# A Nanobody on the Strands of a TIGR04076 Family Protein

The surface covered by this nanobody was a stretch of β-strands and adjoining loops on a bacterial TIGR04076 family protein, where nonpolar side chains lay among charged and polar ones. All structures and binding outcomes described here were computed, with no measured affinities behind them.

Target sequence: MAVTFPKIGNQVIAKVIGMQNDCTIGMKVGDEFELSVHQCGNFCGYFYHNLFNWVTTLQFGGTFPLFENPDIQVWDCPNAKNRVQVELKRIKR

Starting nanobody: EVQVVESGGGLVQPGGSLRLSCAASGFDVDFSDIVIGWYRQAPGNQHERVAIINHKGSTYYPDSVKGRFTISRDNAKNTGYLQMNSLKSEDTAVYYCAAYAFGERGKGYWGQGTQVTVSS

A model of the two together, with the target as the first chain:
Amino acid sequence: MAVTFPKIGNQVIAKVIGMQNDCTIGMKVGDEFELSVHQCGNFCGYFYHNLFNWVTTLQFGGTFPLFENPDIQVWDCPNAKNRVQVELKRIKR
Amino acid sequence: EVQVVESGGGLVQPGGSLRLSCAASGFDVDFSDIVIGWYRQAPGNQHERVAIINHKGSTYYPDSVKGRFTISRDNAKNTGYLQMNSLKSEDTAVYYCAAYAFGERGKGYWGQGTQVTVSS
Repeated sequence: MAVTFPKIGNQVIAKVIGMQNDCTIGMKVGDEFELSVHQCGNFCGYFYHNLFNWVTTLQFGGTFPLFENPDIQVWDCPNAKNRVQVELKRIKR
Repeated sequence: EVQVVESGGGLVQPGGSLRLSCAASGFDVDFSDIVIGWYRQAPGNQHERVAIINHKGSTYYPDSVKGRFTISRDNAKNTGYLQMNSLKSEDTAVYYCAAYAFGERGKGYWGQGTQVTVSS
């Protein structure tokens, strides 16, 4: 492996749970990606960019006062035609 | 006011079955545009997803329950269901329904939970 990523903060997992049309880059329902401030693997860059503030907040233990269970969130990608949906889950280390 | 209410929990023997219901109301969108998820939490553990059904009817299950649990929805009744078959002692947990409405991006509405206990 040419690079390594530090294990800092909480783990954040994105799981594709639905879409209205096929994902532009070919993500499929059931695909999982570990996200962090340092990497998104093969997760969509546009979606990751849109999620970055939430990923950062989740990874470093931030709070979401208006959420009932902020450790599990559901987001749509910014492509309104395809509307790829992910479950974003915080896993405490 | 949004309300999510679970029902159908109880005590059951190993190998038995239960059907959980999730009544969701008070959303600004039609129920057919709501994602329904079932999560469970045993003491000392984080929430585990056991089923999701999206607005198009697509479903997803983790390997721990695949083949034993079935999520469904009846949009006419504003209700989601979780059919749990072949129950095992490790399925003992509080089961929560979570609803994610279009327009409430990221935020979910959770019920108070229903206890499922699998014991001899």

Residues are numbered sequentially along each chain, not by an antibody scheme. The binder's CDR2 loop lay over target K15, I17 and Q20, its CDR3 over target F67 and I72 to W75, and its framework against target I72 and E87. In each round, a script made swaps in the incumbent, the best binder so far.

## Round 1: Y60R, G106A and Y109D

Y60 in CDR2 hydrogen-bonded to target K15 and rested against K15 and G30. In CDR3, G106 grazed target F67 and I72 to W75, while Y109 grazed target E68. With all three swapped, binding was likely to be far poorer. No reliable pose emerged, so contacts could not explain the loss.

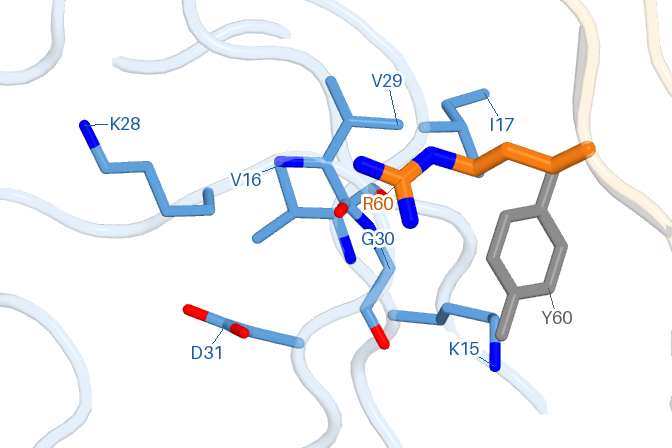
Y60R laid onto the earlier pose, with the old side chain gray, the new one orange, and target residues including K15, I17 and G30 blue. Only one of the repeated predictions is pictured each time, with dashes for its possible hydrogen bonds; only those that persist from model to model count as bonds in the text.

## Round 2: H55R, Y100F and G106I

H55 in CDR2 hydrogen-bonded to target Q20. Y100 in CDR3 bonded to the backbone of target I72 and leaned on Q73 and V74, a strand that binder G106 also skimmed. With these swaps, the modelled complex seemed much more loosely bound. Its geometry was uncertain, and no single swap could be blamed.

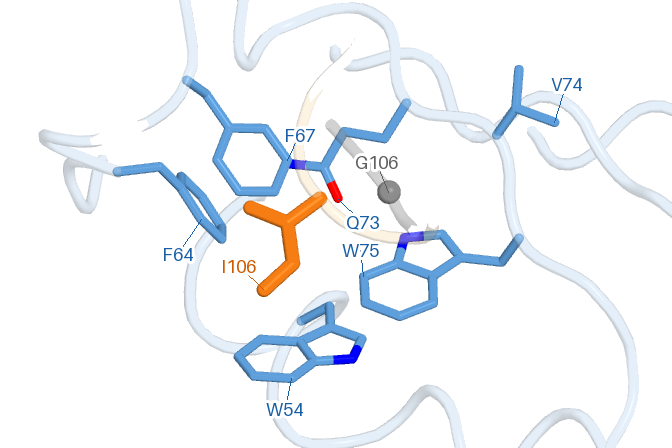
G106I laid onto the earlier pose, near target F67, Q73, V74 and W75.

## Round 3: K107P

K107 in CDR3 lay against target F67. The prediction for proline was that binding was sharply down. The binder could not be placed with confidence. Proline lacks lysine's reach and restricts the backbone, either of which may have unsettled the loop.

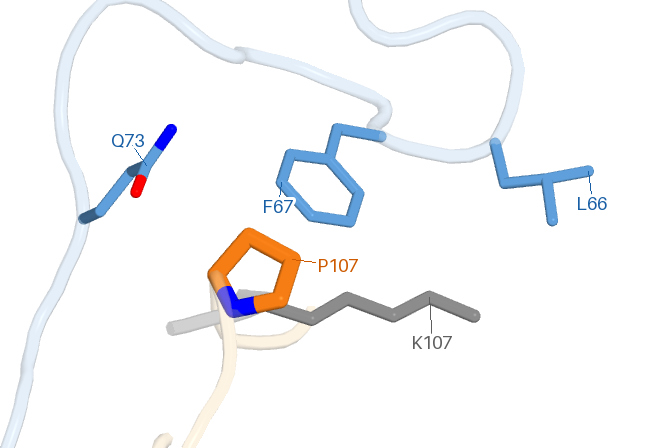
K107P beside target L66, F67 and Q73.

## Round 4: G106A

Alanine added a methyl group where G106 lightly met target F67 and I72 to W75. Against the incumbent, this variant was predicted to bind more weakly.

A106 touched target F67, Q73 and W75 and made a backbone hydrogen bond with V74, while binder Q46 gained packing against target K92. However, binder Y100 lost its bond to target I72 and its contact with Q73, and binder K107 left target F67. The methyl probably found room by displacing its neighbours.

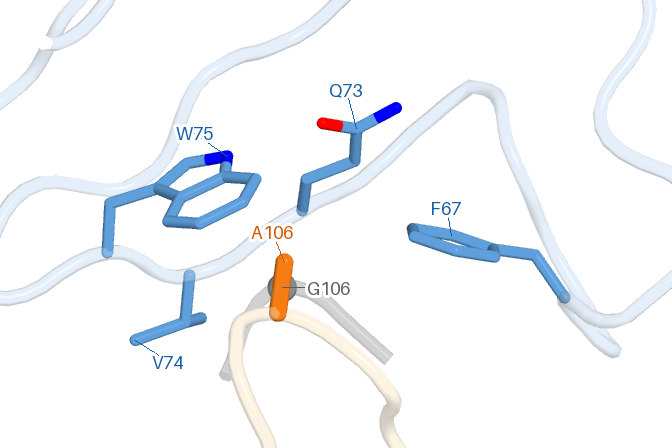
G106A among target F67, Q73, V74 and W75.

## Round 5: S58T

S58 in CDR2 had no lasting contact with the target. With threonine there, predicted binding was better. T58 reached target V29, suggesting that the extra methyl had found a nonpolar partner without sacrificing the hydroxyl. S58T was carried forward.

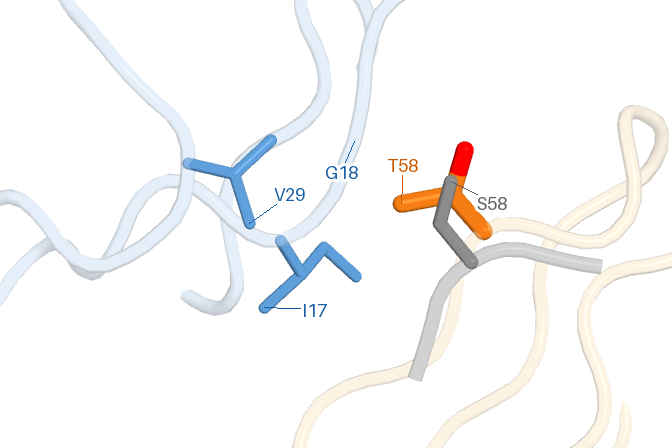
S58T near target I17, G18 and V29.

## Round 6: Y100T

Y100 still bonded to the backbone of target I72 and covered Q73 and V74. With threonine, the computed complex seemed far looser. No dependable pose was found, but a short, branched side chain probably could not cover the strand as the ring had.

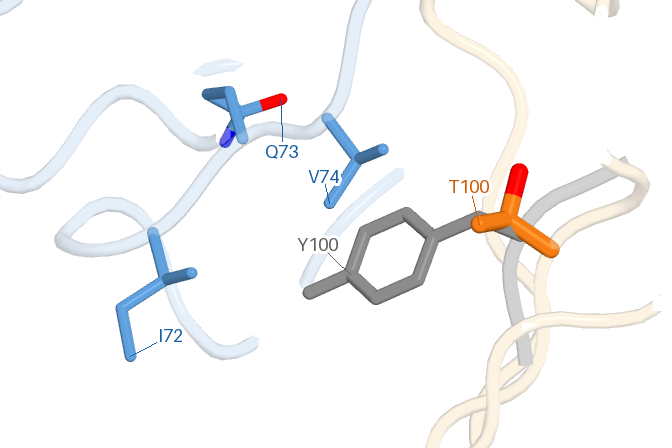
Y100T beside target I72, Q73 and V74.

## Round 7: R105V

R105 in CDR3 rested on target W75. For valine, the computed verdict was that binding was down. V105 still met W75, but elsewhere binder N54 lost a hydrogen bond to target Q85. The local contacts did not explain the decline, although branching near the backbone may have constrained the loop.

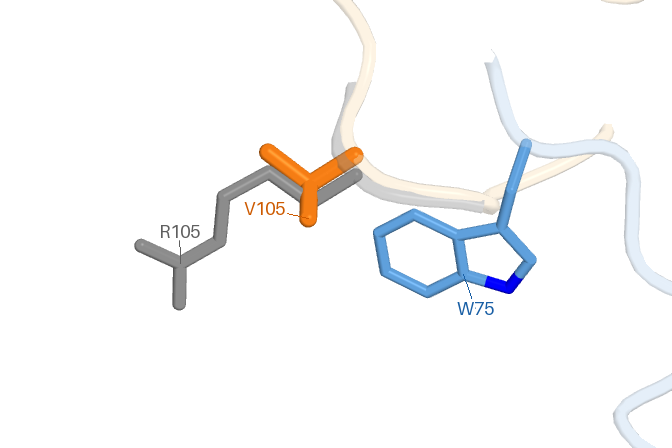
R105V beside target W75.

## Round 8: H55Q, G106Y and K107W

In this incumbent, H55 hydrogen-bonded to target Q20, R83 and Q85 and leaned on R83. G106 made only glancing contacts, while K107 touched target F67 and bonded to the backbone of L66. The triple variant was predicted to bind much more weakly than the incumbent.

Q55 kept only the bond to target Q85, Y106 met target W75, and W107 met target L66 and F67. Binder Y100 lost its bond to target I72, and binder R105 left W75. Two large rings may have crowded CDR3, though neither was tested alone.

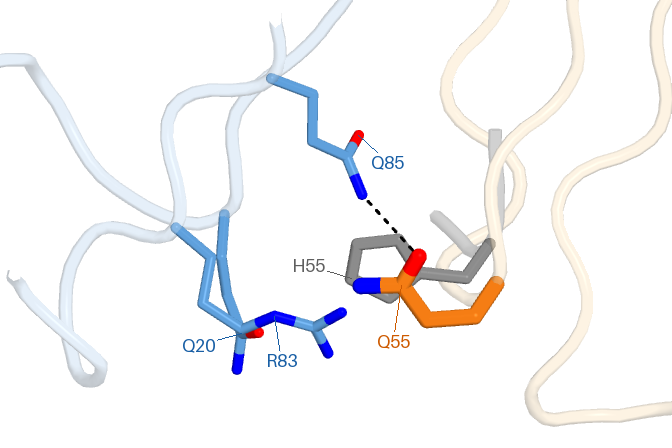
H55Q near target Q20, R83 and Q85.

## Round 9: Y60L

Leucine removed the hydroxyl that bonded to target K15 and the ring that lay on K15 and G30. With this swap, binding was expected to be better.

L60 settled against target I17 and V29, an aliphatic pair that plausibly suited it. Binder N54 traded its bond with target Q85 for one with the I17 backbone. Binder H47 gained a bond to target N69 and binder Q46 packed against target K92, while binder H55 lost its packing on target R83. Y60L joined S58T in the incumbent.

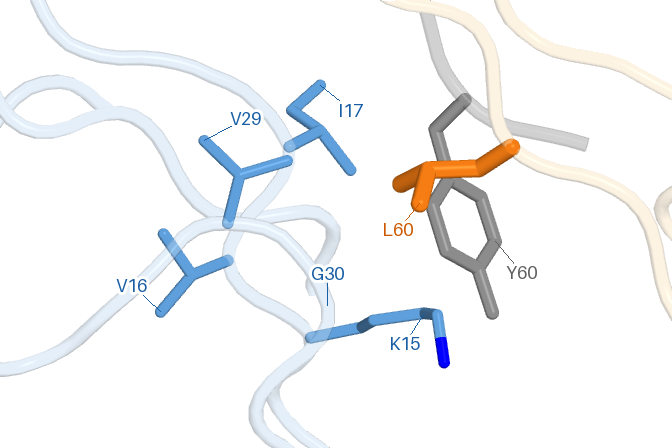
Y60L among target K15, I17, V29 and G30.

## Round 10: V35I

V35 in CDR1 only brushed target I17 and Q85. With isoleucine, the modelled complex seemed about as tightly bound. The longer side chain packed against I17, and binder L60 added target G30, but these contacts apparently counted for little. The incumbent kept valine.

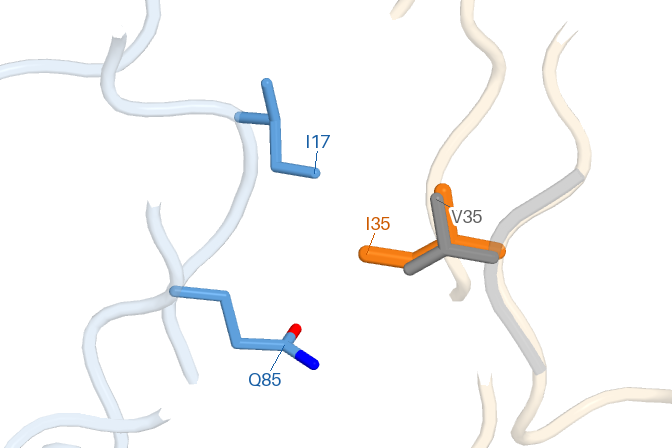
V35I beside target I17 and Q85.

## Round 11: V35I, H55Q and R105G

V35 skimmed target I17 and Q85, H55 bonded to target Q20, and R105 lay on target W75. For the three swaps together, the prediction was that binding was up.

I35 packed against both I17 and Q85, and binder L60 reached target G30, whereas Q55 and G105 scarcely met the target. Since V35I alone had changed little, the gain presumably needed one or both of its companions. Glycine may have let CDR3 relax, but its effect was not isolated. All three swaps were kept.

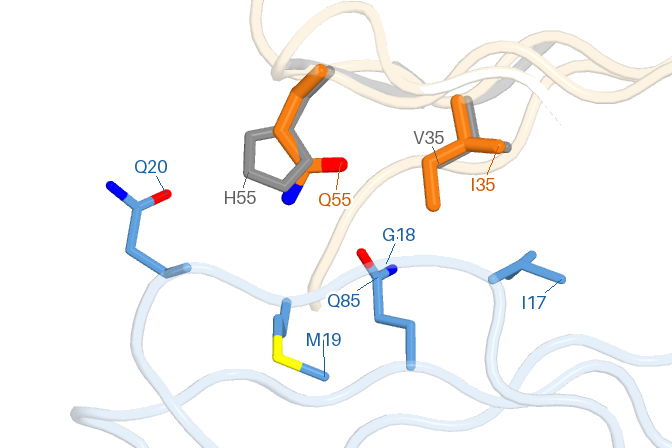
V35I and H55Q near target I17, M19, Q20 and Q85.

## Round 12: K56Y, L60D and A101D

K56 in CDR2 lay along target Q20 and bonded to its backbone. L60 covered target I17, V29 and G30, and A101 in CDR3 grazed target Q85. With these swaps made, predicted binding was far poorer.

Y56 touched target M19 and bonded to Q20, D60 formed a salt bridge with target K15, and D101 found no steady partner. Other CDR2 contacts appeared, but binder I35, H47 and R49 each lost some packing. Uncovering the nonpolar patch may have cost more than the salt bridge returned, though any of the swaps could have contributed.

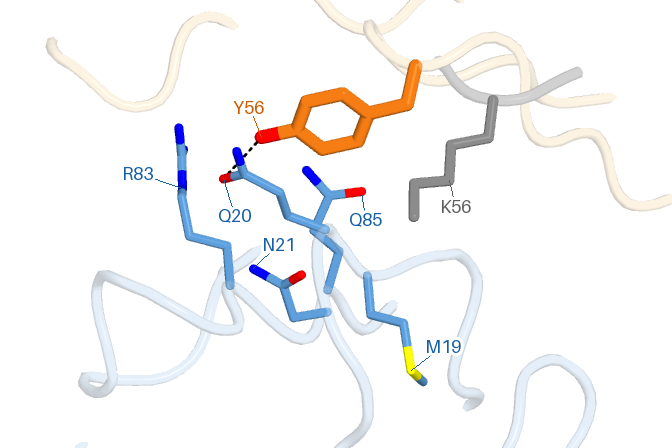
K56Y near target M19, Q20 and R83.

## Round 13: N54Y, L60I and G105E

N54 in CDR2 bonded to the backbone of target I17 and touched G18. L60 sat on target I17, V29 and G30, and G105 brushed target F67 and W75. With the three replaced, the computed complex seemed much looser. Without a trustworthy pose, the cause remained unresolved.

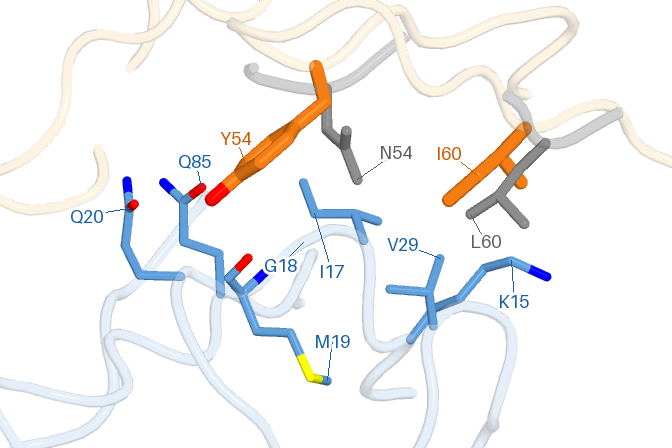
L60I and N54Y laid onto the earlier pose, near target I17, G18 and V29.

## Round 14: Y100D

By now, Y100 packed only against target V74. The forecast for aspartate was that binding was steeply down. As with threonine, no convincing pose emerged. Because the incumbent already lacked the hydrogen bond to target I72, the ring itself probably mattered, and a charge beside valine may have added to the cost.

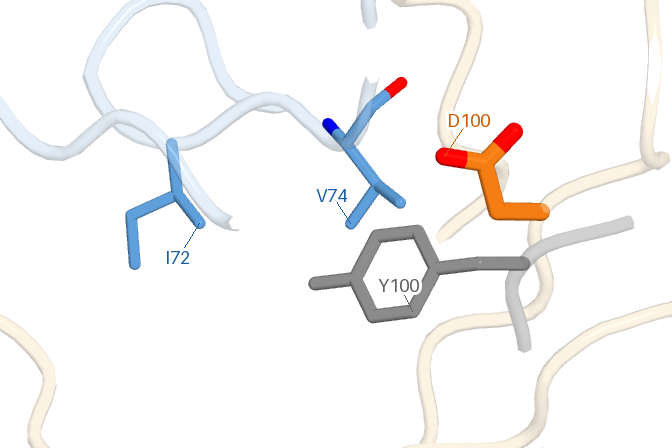
Y100D beside target I72 and V74.

## Round 15: K107V

K107 still leaned on target F67. Set against the incumbent, the valine variant was predicted to bind more weakly. V107 made no persistent contact, suggesting that lysine's long hydrocarbon stem reached a ring that valine could not.

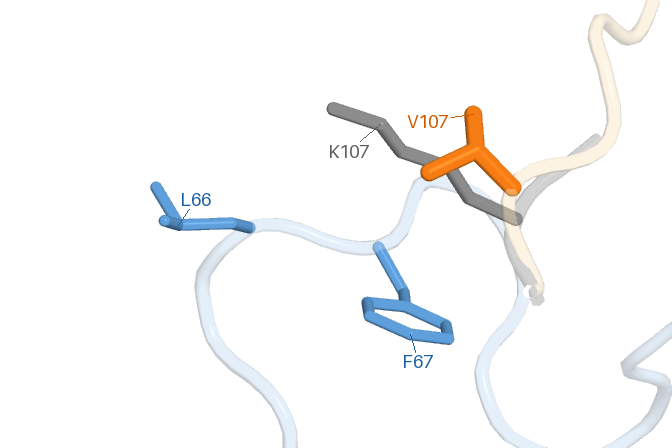
K107V near target L66 and F67.

## Round 16: I35S

I35 was packed against target I17 and Q85. With serine in its place, binding was expected to be poorer. S35 hydrogen-bonded to Q85 but gave up both packing contacts, which were probably worth more.

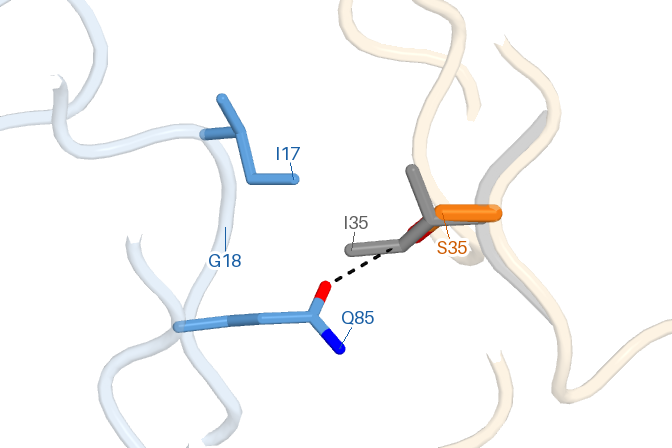
I35S near target I17, G18 and Q85.

## Round 17: Y109E

Y109 in CDR3 made only faint contact with target E68. With glutamate, the modelled complex seemed more loosely bound. E109 had no steady partner. Repulsion from E68 or lost support for the loop was plausible, but the contacts established neither.

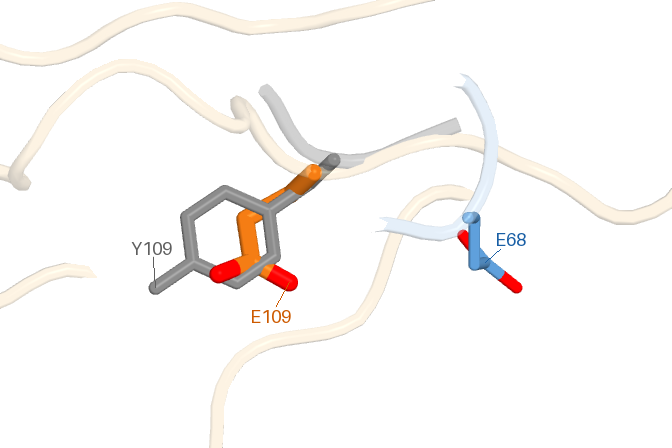
Y109E near target E68.

## The final design and what the target favored

The best design was the incumbent from round 11, carrying V35I, H55Q, S58T, Y60L and R105G. It was predicted to bind far better than the start, through a confidently modelled interface.

Final sequence: EVQVVESGGGLVQPGGSLRLSCAASGFDVDFSDIIIGWYRQAPGNQHERVAIINQKGTTLYPDSVKGRFTISRDNAKNTGYLQMNSLKSEDTAVYYCAAYAFGEGGKGYWGQGTQVTVSS

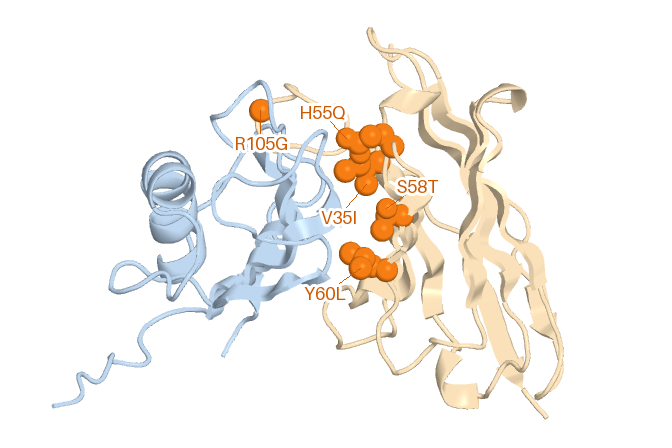
The whole final complex, with the target pale blue, the binder pale orange, and side chains that differ from the start as orange spheres.

The predictions favored aliphatic cover around target I17 and V29, with leucine at binder position 60 and isoleucine at 35, although valine at 35 did comparably in a direct comparison. Threonine was preferred to serine at 58, even though its contact with V29 did not persist. Nearby, binder N54 and K56 supplied hydrogen bonds to the target backbone.

In CDR3, they favored tyrosine at 100 over target V74, glycine at 106 bonding to the V74 backbone, and a long lysine at 107 against target F67. Binder F102 covered target D76, R83 and Q85. In the framework, Y39, H47 and W110 surrounded target I72, and R49 formed salt bridges with target E32 and E87. Neither F102 nor these framework residues were varied.

The predictions disfavored small polar residues at 35 and 100, added bulk at 106, valine at 105, and proline or valine at 107. Every variant with a new acidic residue also fared worse, although only those at 100 and 109 were tested alone. New contacts helped little when they displaced useful packing.